# Reading side-chain swaps in a nanobody against Nmag_1553

The target is the UPF0146 protein Nmag_1553 from Halobacteria.

Target sequence: MGHIRRNRTTLTEILAAYDRLVEVGIGRRTDVAAALAERGCTVTATDIYDRDVPAGVRFVCDDIVDPNPSIYADADAIYARNLPPELHRPARDVARESGADLLFTTLGGDQPAIPVERRTIETGTVYVSQRS

Starting nanobody, numbered sequentially rather than by an antibody scheme: QVQLVESGGALVQPGGSLRLSCAASGFTISGYIMRWYRQAPGKEREWVAGIVVYRGVTSYEDSVEGRFTISRDDARNTVYLQMNSLKPEDTAVYYCAAVSVKDWGTENFYWGQGTQVTVSS

In silico complex, binder last:
């Protein structure tokens, strides 16, 4: 028999293990946040510019390098897609202050600028900085 | 017209220092993440250092941290890479790159043409 099903983990499946998530720098890529909200997660999206977000996702304008801590205070996870290396330490600092895990992906050729665990997903690697 | 122009690449001996410059035109660097990449012959291009200009937040690849310093001069619309304690493995073409803070996470970068750094006796 050929390839009927692949048991490959997606970013959404990893993130769905958390209850309260904040996405940093959502931009125009809203598919993961929408899928998490559909699964019953509490999802807040942030960006330094106003963005349209899907139903069930809360948007807050915020800058991860000068953050409002109240946005992150109850988060179980903070995540970002294609996070620039310059933002890895600022994002980790926010996650640590909040008691949250940090999860992120990178654009090709960029390497983590912080110590991370690596998890293979369908589309590449998710980098994880756990709260402890 | 958007343009990034690197300068300052040279031949230096091990242990020497160089300062690279990246002059930007056609946009104001304050709204950007400004970066240095390098590429040695036969190797993939690698991120070296970057700065979120309007916050002054800097970051470095592990092998250069403590030796290289990225900085900016807003009045000249220019970023710099001060490279100290240079090693033969730092030999590469160094590229300046810019991505708008509103478009980070995309491949919409501006790139310079590169400047050659050679560390050799």
């Amino acid at each position: 028999m050929g390839h009927i099903r692949r048991n490959r983990t997606t970013l959404t499946e990893i993130l769905a293990a958390y209850d309260r998530l904040v996405e940093v720098g959502i931009g125009r890529r809203t598919d993961v946040a929408a899928a998490l909200a559909e699964r019953g997660c509490t999802v807040t999206a942030t960006d330094i510019y106003d963005r349209d977000v899907p139903a069930g996702v809360r948007f807050v304008c915020d800058d991860i390098v000068d953050p409002n801590p109240s946005i992150y205070a109850d988060a179980d996870a903070i995540y970002a897609r294609n996070l620039p290396p310059e933002l890895h330490r600022p994002a980790r600092d926010v996650a640590r202050e909040s008691g949250a895990d940090l999860l992120f992906t990178t654009l090709g050729g960029d390497q983590p600028a912080i110590p991370v665990e690596r998890r293979t997903i369908e589309t590449g690697t998710v980098y994880v900085s756990q709260r402890s | 017209q958007v343009q990034l122009v690197e300068s300052g690449g040279a031949l230096v001996q091990p242990g020497g220092s160089l300062r690279l410059s990246c002059a930007a035109s056609g946009f104001t660097i304050s709204g950007y993440i400004m970066r240095w990449y390098r590429q040695a012959p036969g190797k993939e291009r690698e991120w070296v250092a970057g700065i979120v200009v309007y916050r002054g937040v800097t970051s470095y690849e592990d092998s250069v941290e403590g030796r290289f310093t990225i900085s900016r001069d807003d009045a000249r619309n220019t970023v710099y890479l001060q490279m100290n304690s240079l090693k033969p493995e730092d030999t590469a073409v160094y590229y300046c790159a810019a991505v708008s803070v509103k478009d980070w996470g995309t491949e919409n970068f501006y790139w310079g043409q590169g400047t050659q750094v050679t560390v050799s006796s």

Every structure here is generated by a model, and every effect on binding is predicted from those structures rather than measured.

## 1. What does p.Gly50Arg do in CDR2?

The design is predicted to bind far more weakly than the starting nanobody, which remains the running best. The binder's Gly50 only grazes target Glu86, and with arginine there the complex cannot be modelled with confidence. A positive charge near a glutamate may look attractive, but glycine has no side chain, and the likely explanation is that a long one has no room.

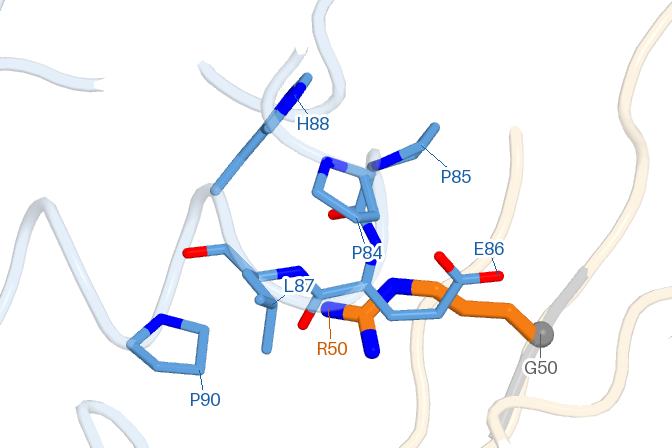
The p.Gly50Arg variant is laid onto the earlier pose, with the old residue in gray, the new one in orange and target residues, including Pro84, Glu86 and Leu87, in blue. Each close-up shows one of several predicted models, with close polar atoms joined by dashes; the discussion ignores those that don't recur across predictions.

## 2. How does p.Trp104Arg fare in CDR3?

It underperforms the running best in silico by a wide margin and is dropped. The binder's Trp104 rests against a largely nonpolar target patch of Val24, Gly25, Asn82, Leu83, Pro84 and Leu87. Arginine still touches Asn82 and Pro84, and forms backbone-mediated hydrogen bonds with target Arg29, Arg81 and Asn82. Binder Asp103 also gains a salt bridge to target Arg28. These polar gains apparently cannot repay the cost of bringing a charge into greasy surroundings.

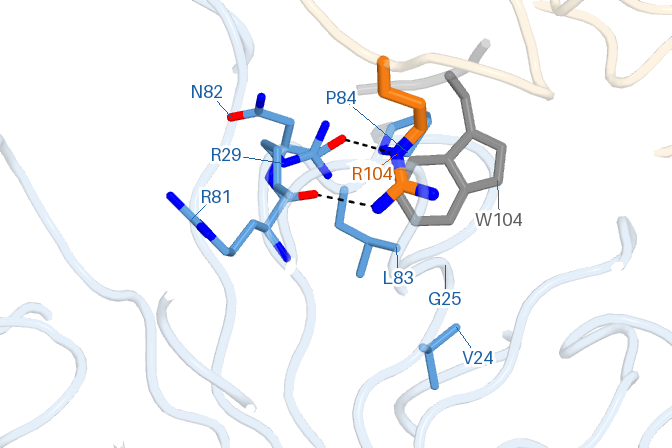
The p.Trp104Arg swap is shown with target residues including Val24, Arg29, Arg81, Asn82 and Pro84.

## 3. What follows from p.Ile33Gln in CDR1?

Predicted binding is weaker, so isoleucine stays. The binder's Ile33 lies against target Pro84 and Glu86, whereas glutamine keeps only Pro84. Binder Trp47 also loses its hydrogen bond and packing with Glu86, and binder Trp104 loses contact with target Asn82. New contacts, from binder Val52 to Glu86 and from the Trp47 backbone to target Gly109, do not compensate. A branched, nonpolar side chain probably fits beside the proline ring better than a flexible amide does.

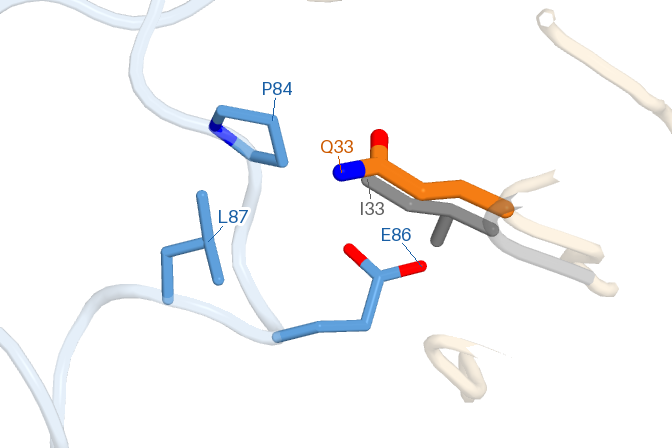
The p.Ile33Gln swap appears beside target Pro84, Glu86 and Leu87.

## 4. What is the effect of p.Ser30Arg in CDR1?

The design performs about the same in silico, and the running best is unchanged. Neither serine nor arginine at binder position 30 makes a lasting contact with the target. The added length and charge presumably count for little because they have no partner.

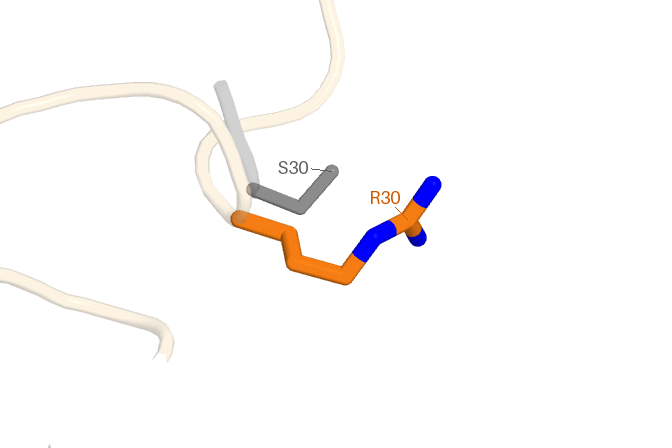
The p.Ser30Arg swap is shown with no target residue close enough to be drawn.

## 5. What happens with p.Trp104Leu in CDR3?

This design outperforms the starting nanobody in silico and becomes the running best. Of the broad target patch that tryptophan covers, leucine touches only Pro84. Elsewhere, binder Trp47 gains a backbone hydrogen bond to target Gly109, and binder Val52 takes up packing against target Glu86 as Trp47 gives it up.

A smaller footprint at position 104 does not itself explain the gain. One reading is that leucine keeps the nonpolar character that arginine lacks while being easier to accommodate than tryptophan. Leu104 is carried forward.

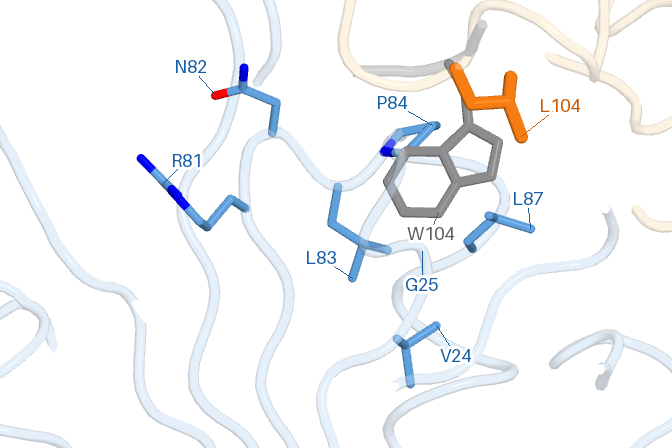
The p.Trp104Leu swap is drawn with target residues including Val24, Asn82, Leu83, Pro84 and Leu87.

## 6. How does the design respond to p.Gly105Glu in CDR3?

It is predicted to bind much more weakly than the running best, and glycine is kept. The backbone of binder Gly105 hydrogen-bonds to target Arg29 and Asn82. Glutamate preserves the Asn82 bond, lies against target Gly27 and Arg29, and bonds to the backbone of target Arg28, but the hydrogen bond to Arg29 is gone. No salt bridge appears despite the nearby arginines. Glycine may allow a close approach or a loop shape that a larger residue disturbs.

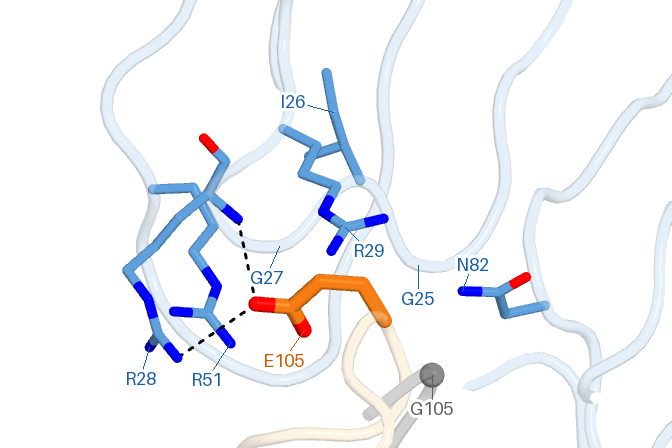
The p.Gly105Glu swap is shown among target residues including Gly27, Arg28, Arg29 and Asn82.

## 7. What does p.Phe109His change in CDR3?

Predicted binding hardly moves, so the running best keeps phenylalanine. The binder's Phe109 touches target Leu107, while the more polar histidine finds no stable partner. Binder Arg35 loses its salt bridge to target Asp110 and its packing against target Glu86. Binder Trp47 trades its backbone bond to target Gly109 for packing against Glu86, and binder Ser59 gains a bond to the Glu86 backbone. Either these changes roughly cancel or the lost contacts contribute little.

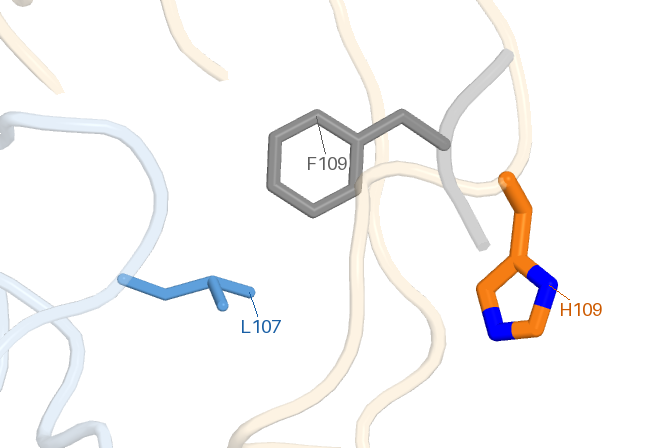
The p.Phe109His swap appears next to target Leu107.

## 8. Where does p.Arg35Lys in CDR1 lead?

The design is predicted to bind more tightly and becomes the running best, carrying Lys35 together with Leu104. The binder's Arg35 forms salt bridges to target Glu86 and Asp110. Lysine gives up Asp110 but still lies against Glu86 and pairs with its charge.

Around it, binder Trp47 regains packing against Glu86 and binder Ser59 bonds to that residue's backbone. Trp47's bond to target Gly109 and binder Val52's packing against Glu86 disappear. Similar shifts accompany design 7 without a gain, so they are unlikely to be the whole story. Lysine's compact charged tip may simply fit here better than arginine's broad one.

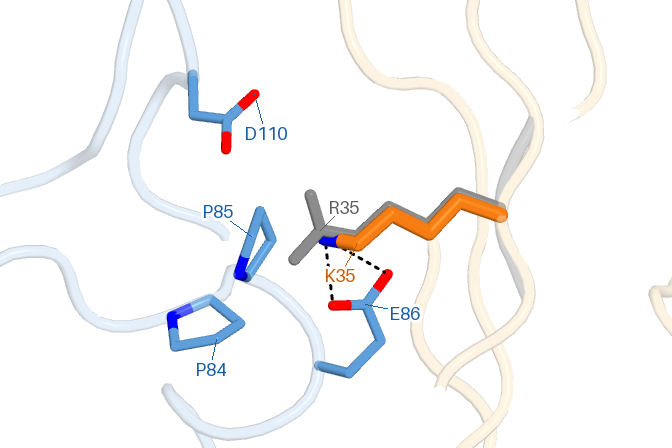
The p.Arg35Lys swap is drawn with target Pro84, Pro85, Glu86 and Asp110.

## 9. What comes of p.Lys35Phe in CDR1?

In silico it underperforms the running best severely, and lysine stays. The binder's Lys35 forms a salt bridge with target Glu86, whereas the phenylalanine variant yields no reliable binding arrangement. Both arginine and lysine can pair with that acid. A rigid, uncharged ring cannot, and it may also crowd the site.

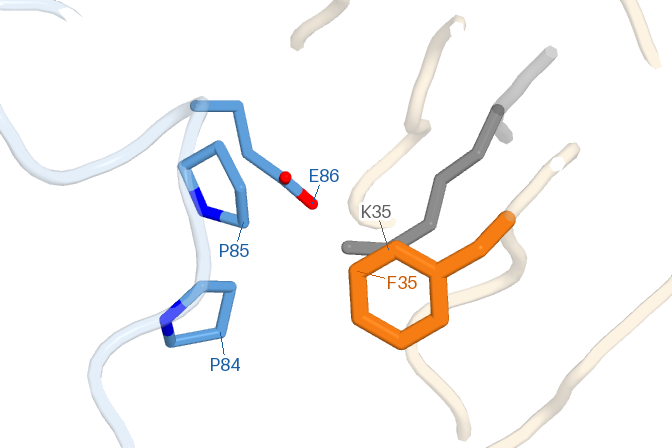
The p.Lys35Phe swap is shown with target Pro84, Pro85 and Glu86.

## 10. How does p.Val52Thr play out in CDR2?

Far weaker binding is predicted, and the swap is discarded. In the running best, binder Val52 only brushes target Glu86 and Leu87. Threonine makes firmer contact with Glu86, and binder Trp47 gains backbone bonds to target Gly109 and Gln111. However, binder Ile33 loses target Pro84, Trp47 loses its packing against Glu86, and binder Tyr54 loses its bond to target Asp63.

Threonine is nearly the size of valine, with a hydroxyl in place of a methyl. The result suggests that added polarity here unsettles the surrounding interface, even though valine's own contacts are slight.

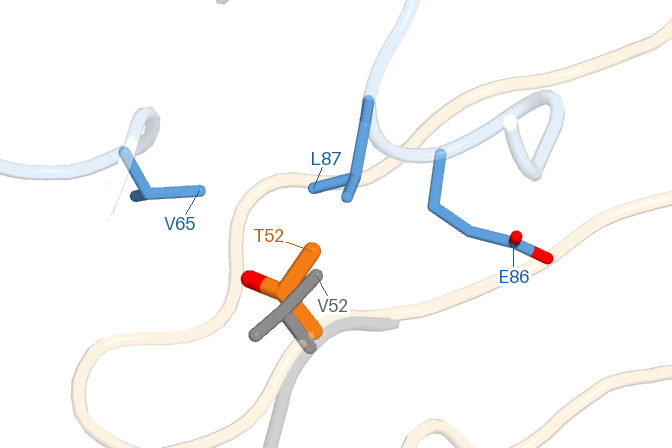
The p.Val52Thr swap appears beside target Val65, Glu86 and Leu87.

## 11. What does p.Gly50His do in CDR2?

The design falls far short of the running best in silico, so glycine remains. Binder Gly50 sits just within reach of target Glu86, and the histidine variant cannot be placed reliably on the target. Histidine and arginine differ in shape and usual charge, yet fare alike here, which points to bulk as the probable problem.

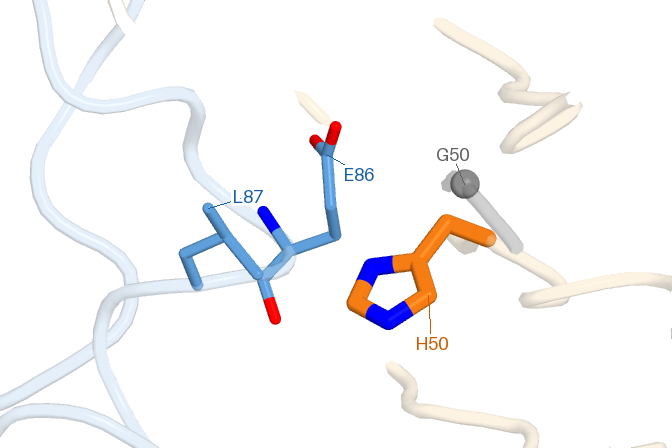
The p.Gly50His swap is drawn with target Glu86 and Leu87.

## 12. What is the result of p.Lys102Arg in CDR3?

It is predicted to bind about as tightly as the running best and is not adopted. Either residue at binder position 102 leans against target Tyr49 and uses its backbone to hydrogen-bond to target Arg51, which probably explains the tie. Elsewhere, binder Trp47 and Tyr54 gain contacts with target Gly109 and Val65, respectively. In exchange, binder Ser59 loses its bond to target Glu86, and binder Glu65 its salt bridge to target Arg89.

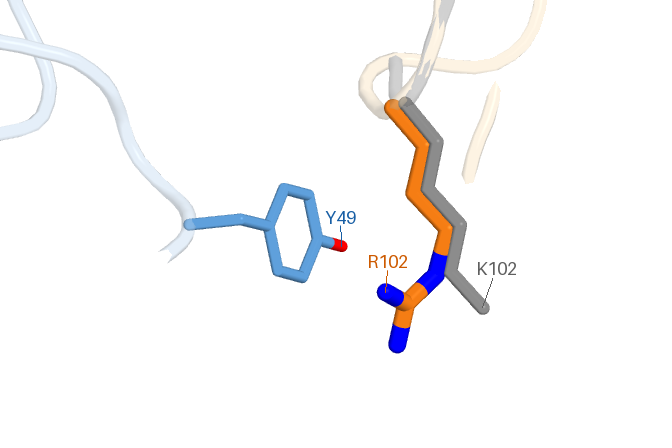
The p.Lys102Arg swap is shown beside target Tyr49.

## 13. How does p.Lys102Asp fare in CDR3?

This design underperforms heavily in silico, leaving the running best in place. Binder Lys102 contacts target Tyr49 and Arg51, but no trustworthy pose emerges with aspartate, so the contacts cannot settle the cause. A short, negative side chain may be unable to cover the tyrosine ring as lysine and arginine do. Having target arginines nearby is evidently not enough to favor an acid.

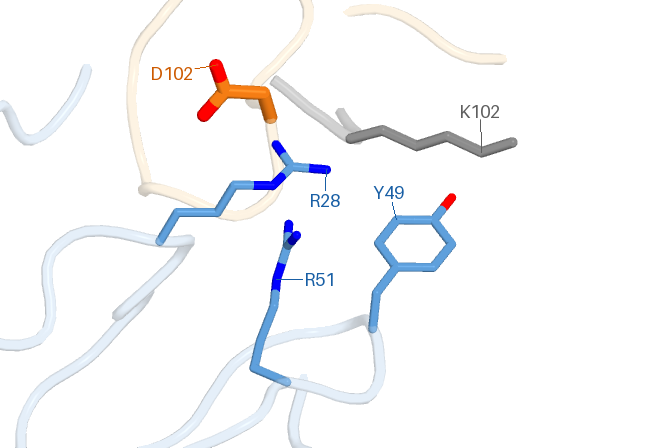
The p.Lys102Asp variant is laid onto the earlier pose, with target Arg28, Tyr49 and Arg51.

## 14. What happens with p.Tyr54Phe in CDR2?

The design is level with the running best in silico, and tyrosine is retained. Removing the hydroxyl from binder Tyr54 removes its hydrogen bond to target Asp63, and phenylalanine makes no persistent contact. Binder Val101 also loses touch with target Ile48. The hydrogen bond seems to be worth little, perhaps because water can satisfy both partners equally well.

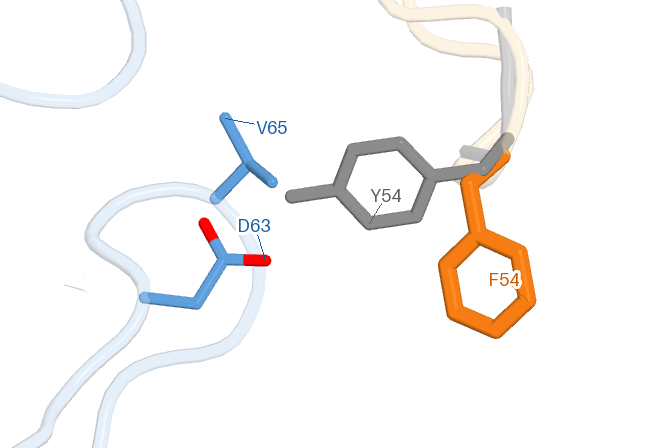
The p.Tyr54Phe swap appears with target Asp63 and Val65.

## 15. What follows from p.Lys102Tyr in CDR3?

Predicted binding is essentially unchanged, so lysine stays. Tyrosine at binder position 102 preserves the packing against target Tyr49 and the backbone bond to target Arg51. It adds hydrogen bonds to target Arg28 and Arg51 and packing against Arg51, without evident benefit. A positive charge therefore seems unnecessary here. What lysine, arginine and tyrosine share, and aspartate probably lacks, is enough reach and surface to lie along Tyr49.

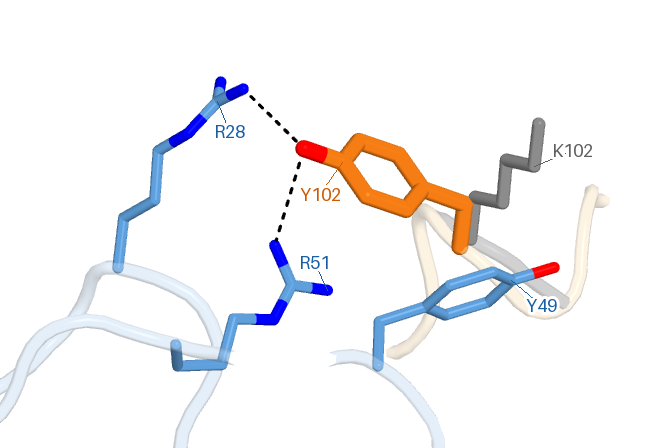
The p.Lys102Tyr swap is drawn with target Arg28, Tyr49 and Arg51.

## 16. What is the effect of p.Glu107Lys in CDR3?

The design roughly matches the running best in silico and is not carried forward. Glutamate and lysine at binder position 107 both rest against target Leu107. Binder Tyr54 gains contact with target Val65, while binder Ser59 loses its bond to target Glu86 and binder Glu65 its salt bridge to target Arg89. Tolerance of a charge reversal suggests that the leucine contact relies on the side chain's carbon stem rather than its tip.

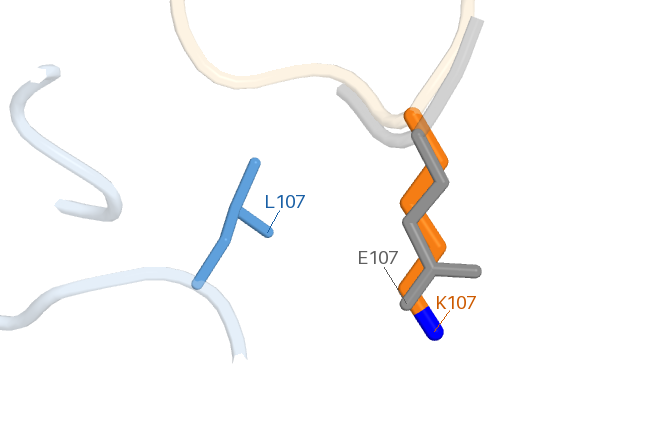
The p.Glu107Lys swap is shown next to target Leu107.

## The best design overall

Design 8, carrying p.Arg35Lys/p.Trp104Leu, is the best overall. It is predicted to bind far more tightly than the starting nanobody, and its interface is modelled with confidence.

Final sequence: QVQLVESGGALVQPGGSLRLSCAASGFTISGYIMKWYRQAPGKEREWVAGIVVYRGVTSYEDSVEGRFTISRDDARNTVYLQMNSLKPEDTAVYYCAAVSVKDLGTENFYWGQGTQVTVSS

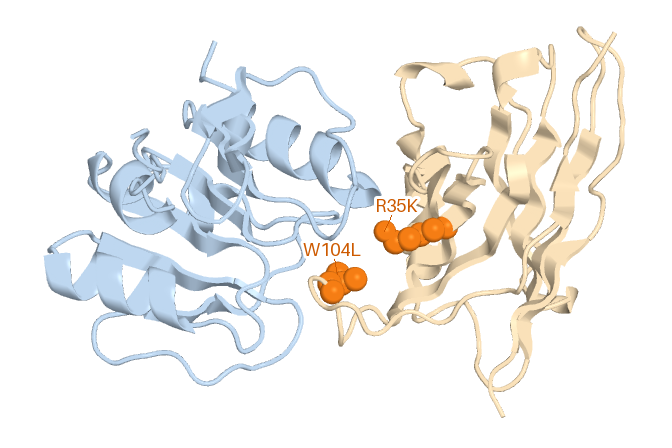
The whole final complex is shown with the target in pale blue, the binder in pale orange and the side chains changed by p.Arg35Lys/p.Trp104Leu as orange spheres.

## What this target wants from a binder

The predictions favor an interface centred on the target's Pro84, Pro85 and Glu86. Binder position 35 does best with a positive partner for Glu86, lysine ahead of arginine. Nonpolar side chains are preferred against Pro84, with isoleucine at binder position 33 and leucine at 104. Nearby, the binder's Gly50 and Val52 appear to need smallness and nonpolar character, respectively.

In CDR3, the predictions favor glycine at 105, whose backbone bonds to target Arg29 and Asn82, and a long or aromatic side chain at 102 against target Tyr49. The binder's Tyr37, Trp47, Arg55 and Ser59 also contact the target in the final model, but they are never swapped, so their preferences are unknown. Binder positions 30, 54, 107 and 109 each tolerate the swap tried, without gain.

The predictions argue against bulk at binder position 50, an aromatic ring at 35, polar replacements at 33 and 52, arginine at 104, and acidic side chains at 102 and 105. Around this site, they reward a side chain of suitable size and polarity more than one that merely adds contacts.